Student: An exposed phenylalanine sits on a helix of this target, the ribonuclease P protein component from Planctomycetota. How does a nanobody fit around it?

The target sequence is: MSHTFPKSHHLLSSEQFDRVFAARKSRGDNRLVVYTLPNGLGHPRLGLVVSRKVGNAVVRNRWKRLLREAFRLNQHDLPAADIICLPRPKHTPTLESLSESLQALTRRKR

The starting nanobody is: QLQLVESGGGLVQPGGSLRLSCEASGFTYRTGLMGWYRQAPGKQRELVAYIIRGGYTEYADSVKGRFTISRDNAKNTVYLQMNSLRPEDTAIYYCAKLGIRGYDPYPDYWGKGTPVTVSS

In silico complex, binder last:
């Protein structure tokens, strides 16, 4: 399986983010709040909103890097949806913990 | 085009309260991430709070516990309830529509501002 993260798998514009937020479908755990919107593209796309409350630039860049990595490595297990992740303050992320959260929070419930 | 109109500013004594409103019109489907900023004389404009459609909120440390951001999506209006006001809260308060640049919230559109003065 490919683990690339091309531009087509990114949410890049404010309009794309606004569409996902308008759907008002969110879930959260102690690490992330995640918004989702089915996209019909056959693959997921990732957007991030990293608040200044999460920490200084070093801390925020670590969150961004780890979330992109978690997405890249797990994307074949994620739904075909636009996925916006918002890190929660006061947690120290690891690749393993974010992978767990990303998969759990995007899984459909029955 | 998106337009943002603030109201509710004024003069208030220390310890008092004000409620600011920001009514959006035009392309209101673009109001997924909204915020309040303030600019005191001689200072840079700073984030006070933001809210995502669906209720997620964040606050600056200096206002946490005293200010509450909320929204009424049916009216396309965002509110800032300001309690226990202090002289250092004196500023022009601006409503903003936030977009995302490099994964960071970034103001795309500004209102004209509503002045708040906290003085005895």
């Amino acid at each position: 399986m490919s683990h690339t993260f091309p531009k087509s798998h990114h949410l890049l514009s404010s309009e794309q983010f606004d569409r996902v937020f308008a759907a008002r479908k969110s879930r959260g755990d102690n690490r992330l709040v995640v918004y989702t919107l089915p996209n019909g593209l056959g693959h997921p796309r990732l957007g991030l909103v990293v608040s200044r409350k999460v920490g200084n630039a070093v801390v925020r860049n670590r969150w961004k890097r780890l979330l992109r990595e978690a997405f890249r490595l797990n994307q074949h297990d994620l739904p075909a949806a636009d996925i916006i992740c918002l890190p929660r303050p006061k947690h120290t992320p690891t690749l393993e913990s974010l992978s767990e959260s990303l998969q759990a929070l995007t899984r459909r419930k029955r | 085009q998106l337009q943002l109109v603030e109201s509710g500013g004024g003069l208030v004594q220390p310890g008092g309260s004000l409620r600011l409103s920001c009514e959006a019109s035009g392309f209101t489907y673009r109001t997924g991430l909204m915020g309040w900023y303030r600019q005191a004389p001689g200072k840079q404009r700073e984030l006070v709070a933001y809210i995502i459609r669906g209720g997620y909120t964040e606050y600056a440390d200096s206002v946490k516990g005293r200010f509450t951001i909320s929204r009424d999506n049916a009216k396309n209006t965002v509110y800032l309830q300001m309690n226990s006001l202090r002289p250092e809260d004196t500023a022009i308060y601006y409503c903003a529509k936030l977009g995302i640049r490099g994964y960071d919230p970034y103001p795309d559109y500004w209102g004209k501002g509503t002045p708040v003065t906290v003085s005895s």

Tutor: Every structure and binding effect we discuss is inferred by computation, and none is measured. Numbering runs sequentially along each chain, without an antibody scheme, so your phenylalanine is target F21. Binder I52 and R53, in CDR2, rest against it. CDR3 reaches target F17, the strand carrying L48 and V49, and a basic helix carrying K64 and R68. Each round mutates the best design so far, which we call the parent sequence.

Student: What happens in the first round, with I100V and D108E?

Tutor: Predicted binding is about the same, so the parent sequence stays. In CDR3, valine keeps the isoleucine's contact with target F17 but, being a carbon smaller, loses target V49. Glutamate at binder 108 hydrogen bonds to target S14, just as aspartate does.

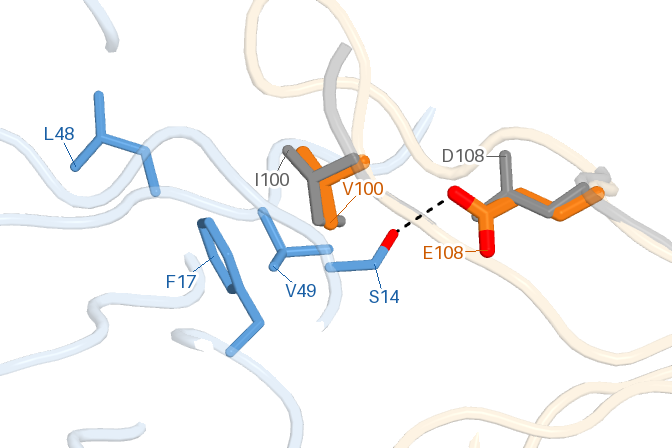
I100V and D108E beside target S14, F17, L48 and V49, with old side chains gray, new ones orange and target residues blue. Here and below, any dashes link polar atoms that lie close in one sampled model; the description keeps to bonds found in a majority of the models.

Student: And Y50F with Y103V?

Tutor: This pair is predicted to bind better, and both mutations enter the parent sequence. In CDR2, Y50 only grazes target V49 and S51, whereas phenylalanine settles against S51. In CDR3, V103 keeps the backbone hydrogen bond to target V50 and the contacts with target L48 and K64, while trading R68 for packing on V50. Binder G102 and D104 lose their polar links to target K64. The smaller side chains may fit more easily, but neither can take the credit alone.

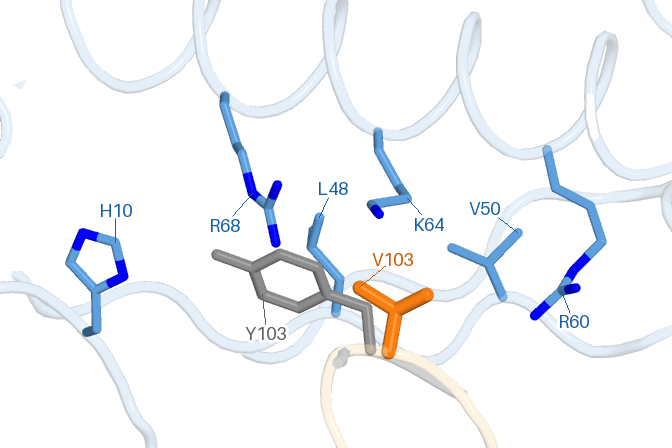
Y103V among target L48, V50, R60, K64 and R68.

Student: What does I100V do when paired with D104E?

Tutor: The design is expected to bind better, and both are carried forward. Binder position 100 keeps target F17 while giving up V49 and a backbone hydrogen bond to S14. Binder D104 has a salt bridge to target R60 in the parent, whereas E104 only skims target V50, R52 and R60. Binder I52 gains target L86, but the contacts mostly thin out and do not explain the gain.

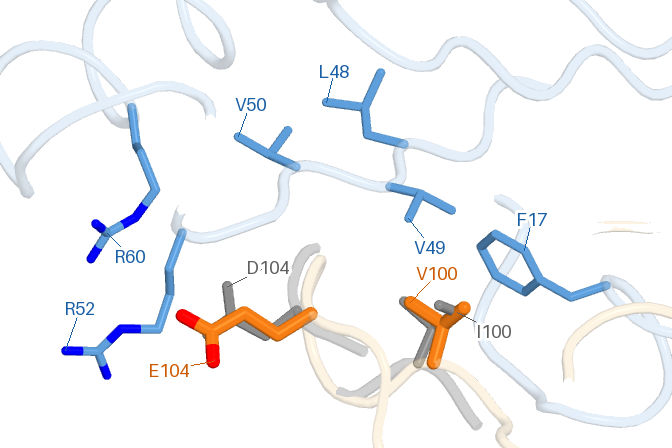
I100V and D104E with target F17, V49, V50, R52 and R60.

Student: How does L98R fare?

Tutor: It is predicted to bind far worse and is dropped. L98, in CDR3, has no stable contact with the target, yet with arginine there the nanobody cannot be placed reliably. Perhaps the leucine supports the loop's shape, or an added positive charge is unwelcome near so basic a target.

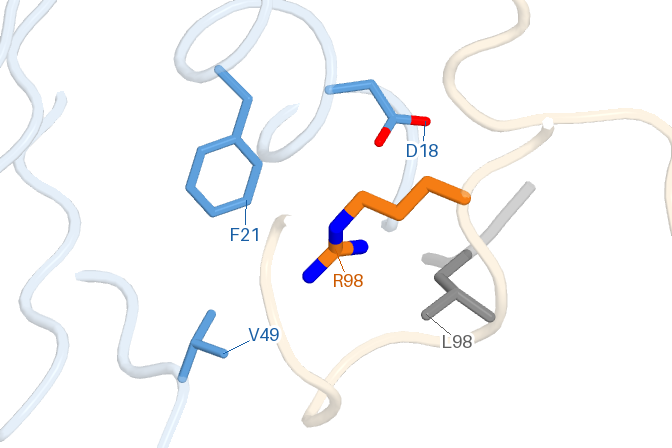
L98R with target D18, F21 and V49.

Student: What about Y29T together with Y56L?

Tutor: Computed binding is far worse, so neither is kept. In CDR1, Y29 brushes target E15 and D18, while threonine finds no lasting partner. In CDR2, Y56 lies against target V33 and L86, but leucine meets target F21 instead, and the whole nanobody shifts. Binder L33 picks up target S14 and F17, and binder R53 pairs with target D18, while binder F50 loses target S51 and binder I52 loses target Y35 and L86. Y56 may help hold CDR2 over the target's strands, though this round does not isolate it.

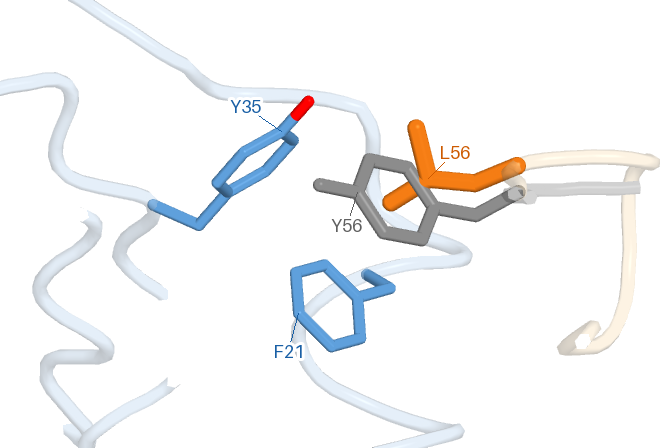
Y56L near target F21 and Y35, with the old binder laid onto the new pose.

Student: What comes of E58D?

Tutor: The mutant is predicted to bind worse, and E58 stays. This CDR2 glutamate hydrogen bonds to S51 in a target loop. Aspartate leans on that serine and bonds to the backbone of target R52 instead. Since the charge is unchanged, the shorter reach is a plausible cause.

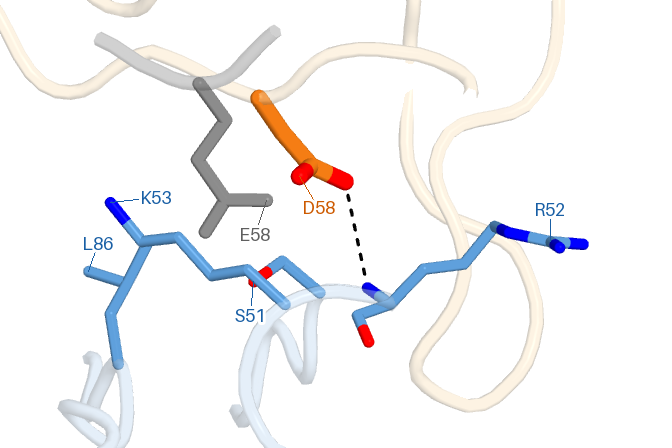
E58D beside target S51, R52, K53 and L86.

Student: And V100A with E104R?

Tutor: The prediction is for far worse binding, leaving the parent sequence as it is. In the parent, binder V100 touches target F17, and binder E104 lies near target R52 and R60. The mutant has no dependable bound arrangement to compare. Alanine offers less nonpolar surface and arginine would face positive charges, so either could contribute.

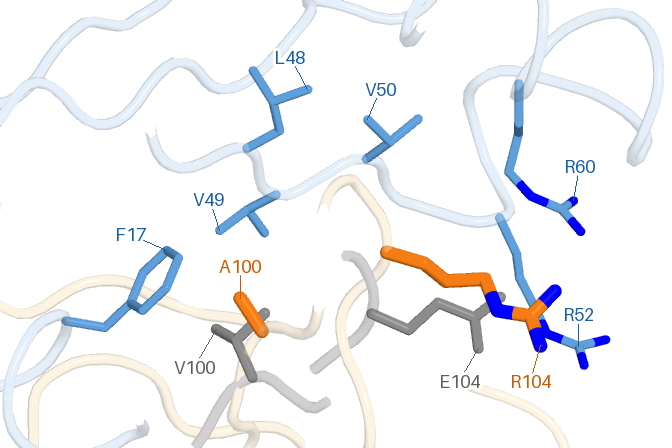
V100A and E104R with target F17, V49, V50, R52 and R60.

Student: What happens with V103G?

Tutor: It is predicted to bind better, and G103 joins the parent sequence. Glycine gives up the valine's packing against target L48, V50 and K64 but keeps the backbone hydrogen bond to V50. Its neighbours gain: binder G102 bonds to target K64 again, and binder E104 now lies against target R60 and K64. Meanwhile CDR2 loses contacts with target R24, V33 and L86. Glycine's small size and flexibility may let CDR3 settle closer to the basic helix.

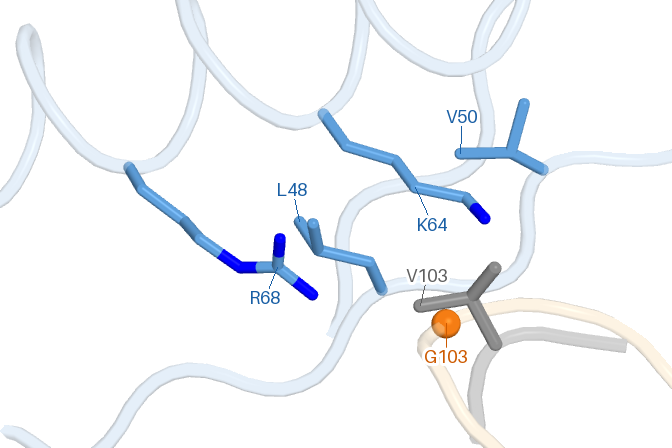
V103G with target L48, V50, K64 and R68.

Student: How do Y56M and V100L turn out?

Tutor: Together they are modelled to bind far worse, and both are discarded. Methionine at binder 56 keeps target L86 and adds V33, while leucine at binder 100 keeps target F17 and adds V49. These contacts do not explain the loss. Touching more of the target need not mean fitting it better.

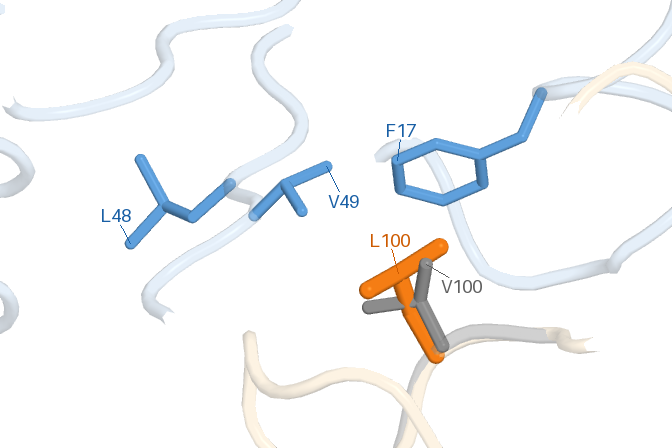
V100L beside target F17, L48 and V49.

Student: What about R30G and G99S?

Tutor: Expected binding hardly moves, and the parent sequence stands. Binder position 30, in CDR1, only brushes target D18 with either residue, as does binder position 99 with target S14. Elsewhere, binder Y29 gains target E15 and R19, binder R53 gains target F21, and binder D108 loses its bond to target S14.

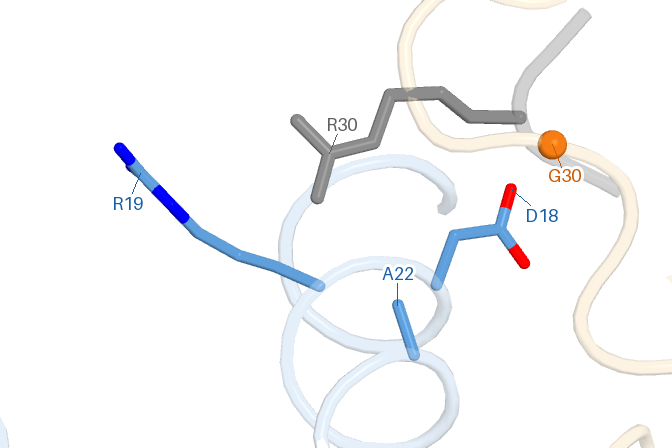
R30G near target D18, R19 and A22.

Student: And R53G combined with E104R?

Tutor: That combination is predicted to bind far worse and is set aside. Binder E104 now forms salt bridges with target R60 and K64 and rests against V50. Arginine forfeits these and puts a positive charge near target R52 and K64. Glycine at binder 53 also loses target A22, though binder L33 and V100 gain target F21 and V49, respectively. Charge repulsion fits both rounds containing E104R, but each includes another mutation.

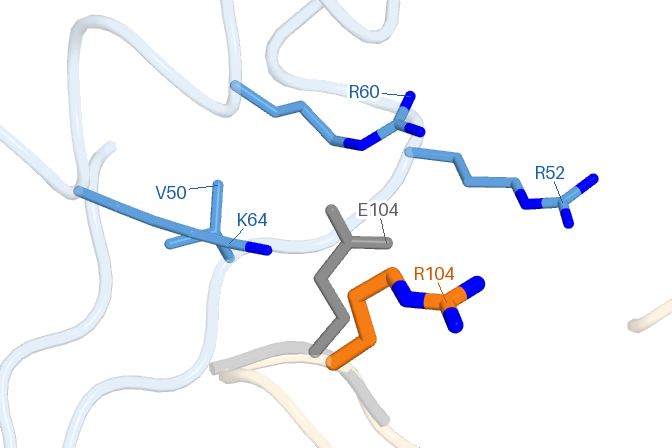
E104R among target V50, R52, R60 and K64.

Student: What does E58D do on the present parent sequence?

Tutor: Once more it is predicted to bind worse, so glutamate remains. Here both acids hydrogen bond to target S51 and lie against target K53, and binder R30 gains target D18. The contacts show no clear cause, although the shorter side chain might reach the same partners with poorer geometry.

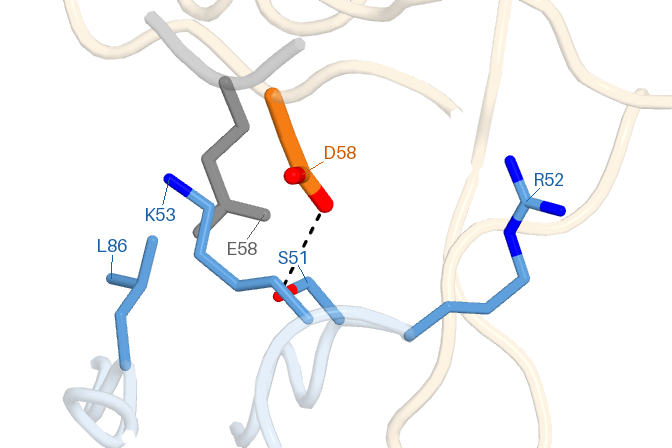
E58D with target S51, R52, K53 and L86.

Student: How about G99A?

Tutor: Computed binding is essentially unchanged, and G99 is retained. Alanine, like glycine, makes only glancing contact with target S14. Binder R53 and Y56 regain target R24 and V33, while binder D108 loses its bond to target S14. This CDR3 position seems to tolerate a small side chain.

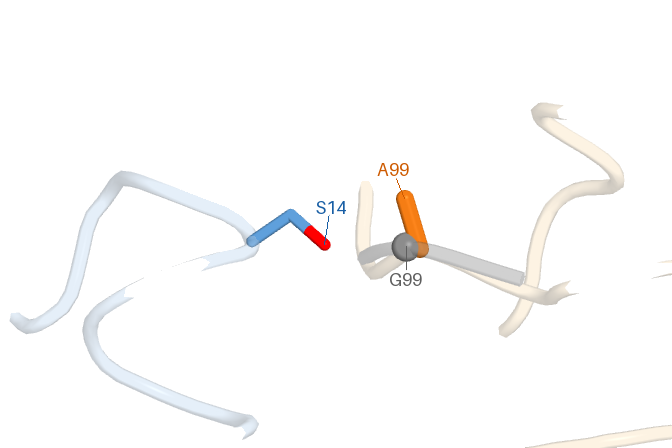
G99A beside target S14.

Student: What follows from F50T and G102P?

Tutor: The design is expected to bind far worse, and neither is adopted. Binder F50 rests on target S51, whereas threonine has no consistent contact. Proline at binder 102 keeps the backbone hydrogen bond to target K64, and CDR2 regains target R24, V33 and L86. The cost could come from removing the ring, from stiffening CDR3, or from both.

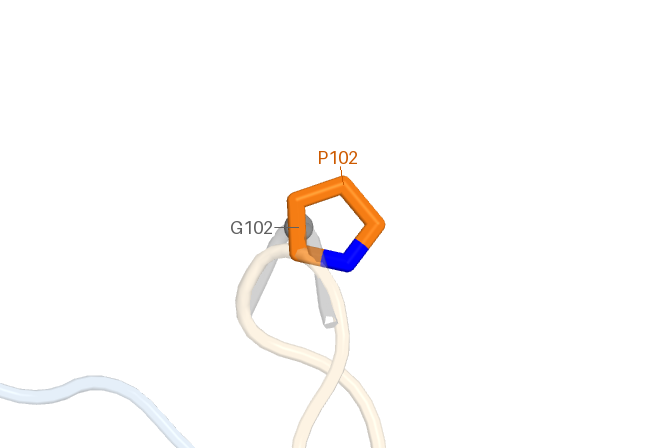
G102P, with no target residue close enough to be drawn.

Student: And I52Y?

Tutor: This single mutation is predicted to bind far worse, so isoleucine stays. Binder I52 sits against target F21 and Y35. Tyrosine keeps F21 but leaves Y35 for target V49 and L86, while binder Y56 and P105 gain target V33 and S51. A long ring with a polar tip probably suits this nonpolar patch less well than a compact, branched side chain.

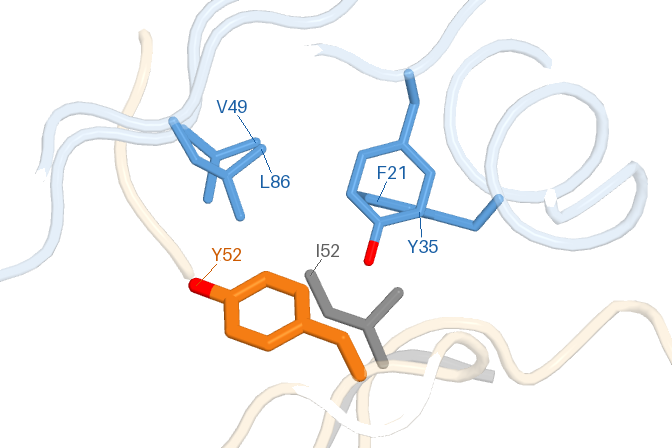
I52Y among target F21, Y35, V49 and L86.

Student: What if E58D comes with E104D?

Tutor: Predicted binding is worse, and both glutamates are kept. Binder D58 forms a salt bridge with target K53 but loses the hydrogen bond to target S51, and binder Y59 loses its backbone bond to target K53. Binder D104 still pairs with target K64 but no longer reaches R60 or V50. Because E58D is unfavourable alone, the share due to E104D is uncertain.

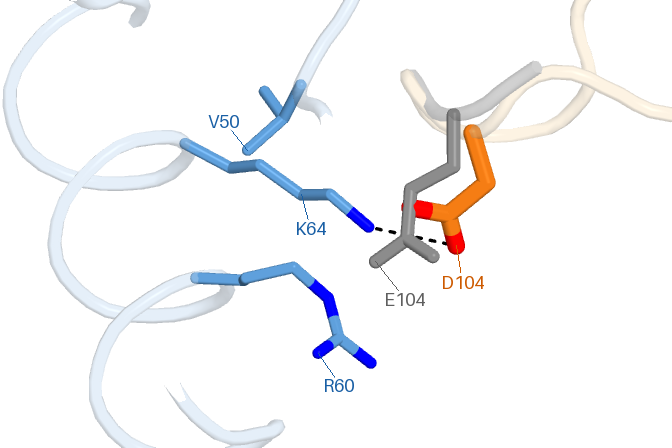
E104D with target V50, R60 and K64.

Student: How do I52M and Y56F fare?

Tutor: They are modelled to bind far worse, so the parent sequence holds. Binder M52 keeps target F21 and Y35 and adds L86, while binder F56 keeps target L86 and adds V33. The contacts leave the drop unexplained. Isoleucine's rigidity or tyrosine's hydroxyl may matter, but this round cannot separate them.

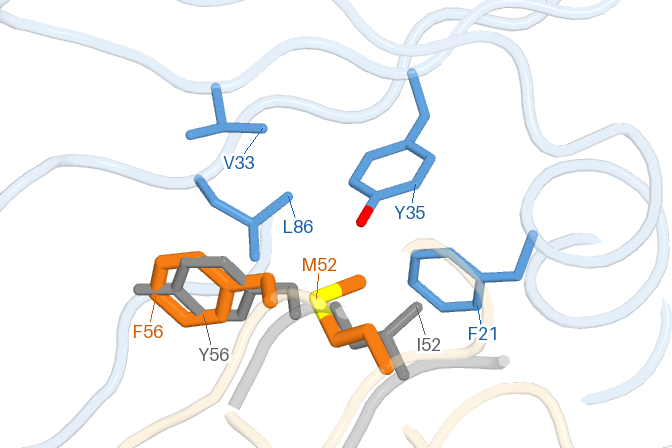
I52M and Y56F with target F21, V33, Y35 and L86.

Student: And D108N?

Tutor: It is predicted to bind about as well as the parent, and D108 stays. The aspartate's hydrogen bond to target S14 fades to a faint contact with asparagine. That bond appears dispensable, in line with the rounds at binder position 99.

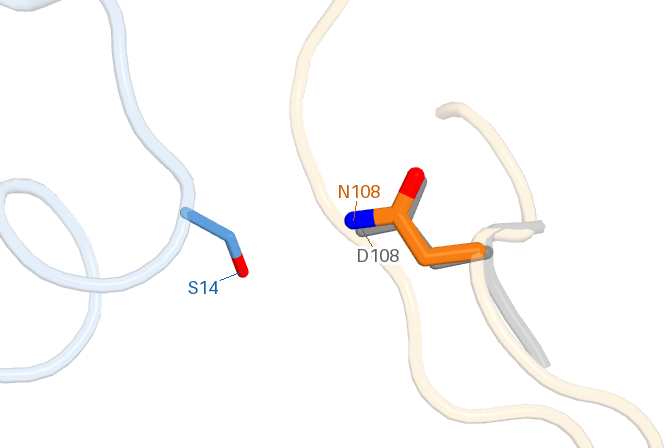
D108N beside target S14.

Student: Which design comes out on top?

Tutor: The one from the V103G round, which is predicted to bind far better than the start and has a confidently modelled interface. Relative to the start, it carries Y50F, I100V, Y103G and D104E.

Its sequence is: QLQLVESGGGLVQPGGSLRLSCEASGFTYRTGLMGWYRQAPGKQRELVAFIIRGGYTEYADSVKGRFTISRDNAKNTVYLQMNSLRPEDTAIYYCAKLGVRGGEPYPDYWGKGTPVTVSS

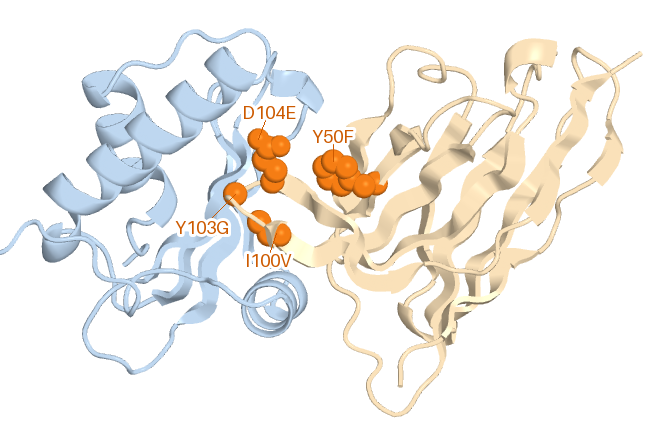
The whole final complex, with the target pale blue, the binder pale orange and the side chains that differ from the start as orange spheres.

Student: So what does this target want from a binder?

Tutor: The predictions favor closely fitting nonpolar side chains flanked by acids. In CDR2, that means branched I52 against target F21 and Y35, and the long acid E58 at target S51 and K53. Binder F50 on target S51 and binder Y56 on target L86 are favored too, though only paired mutations support them.

In CDR3, they favor glycine over valine at 103, where the backbone bonds to target V50. Paired mutations also point to modest-sized V100 on target F17 and to E104 bridging target R60 and K64. The model includes salt bridges from binder D61 to target K53 and from binder K97 to target D18, which no round tests.

The predictions argue against arginine at binder 98, tyrosine at 52 and aspartate at 58, and probably against a positive charge at 104. Binder positions 30, 99 and 108 look more forgiving.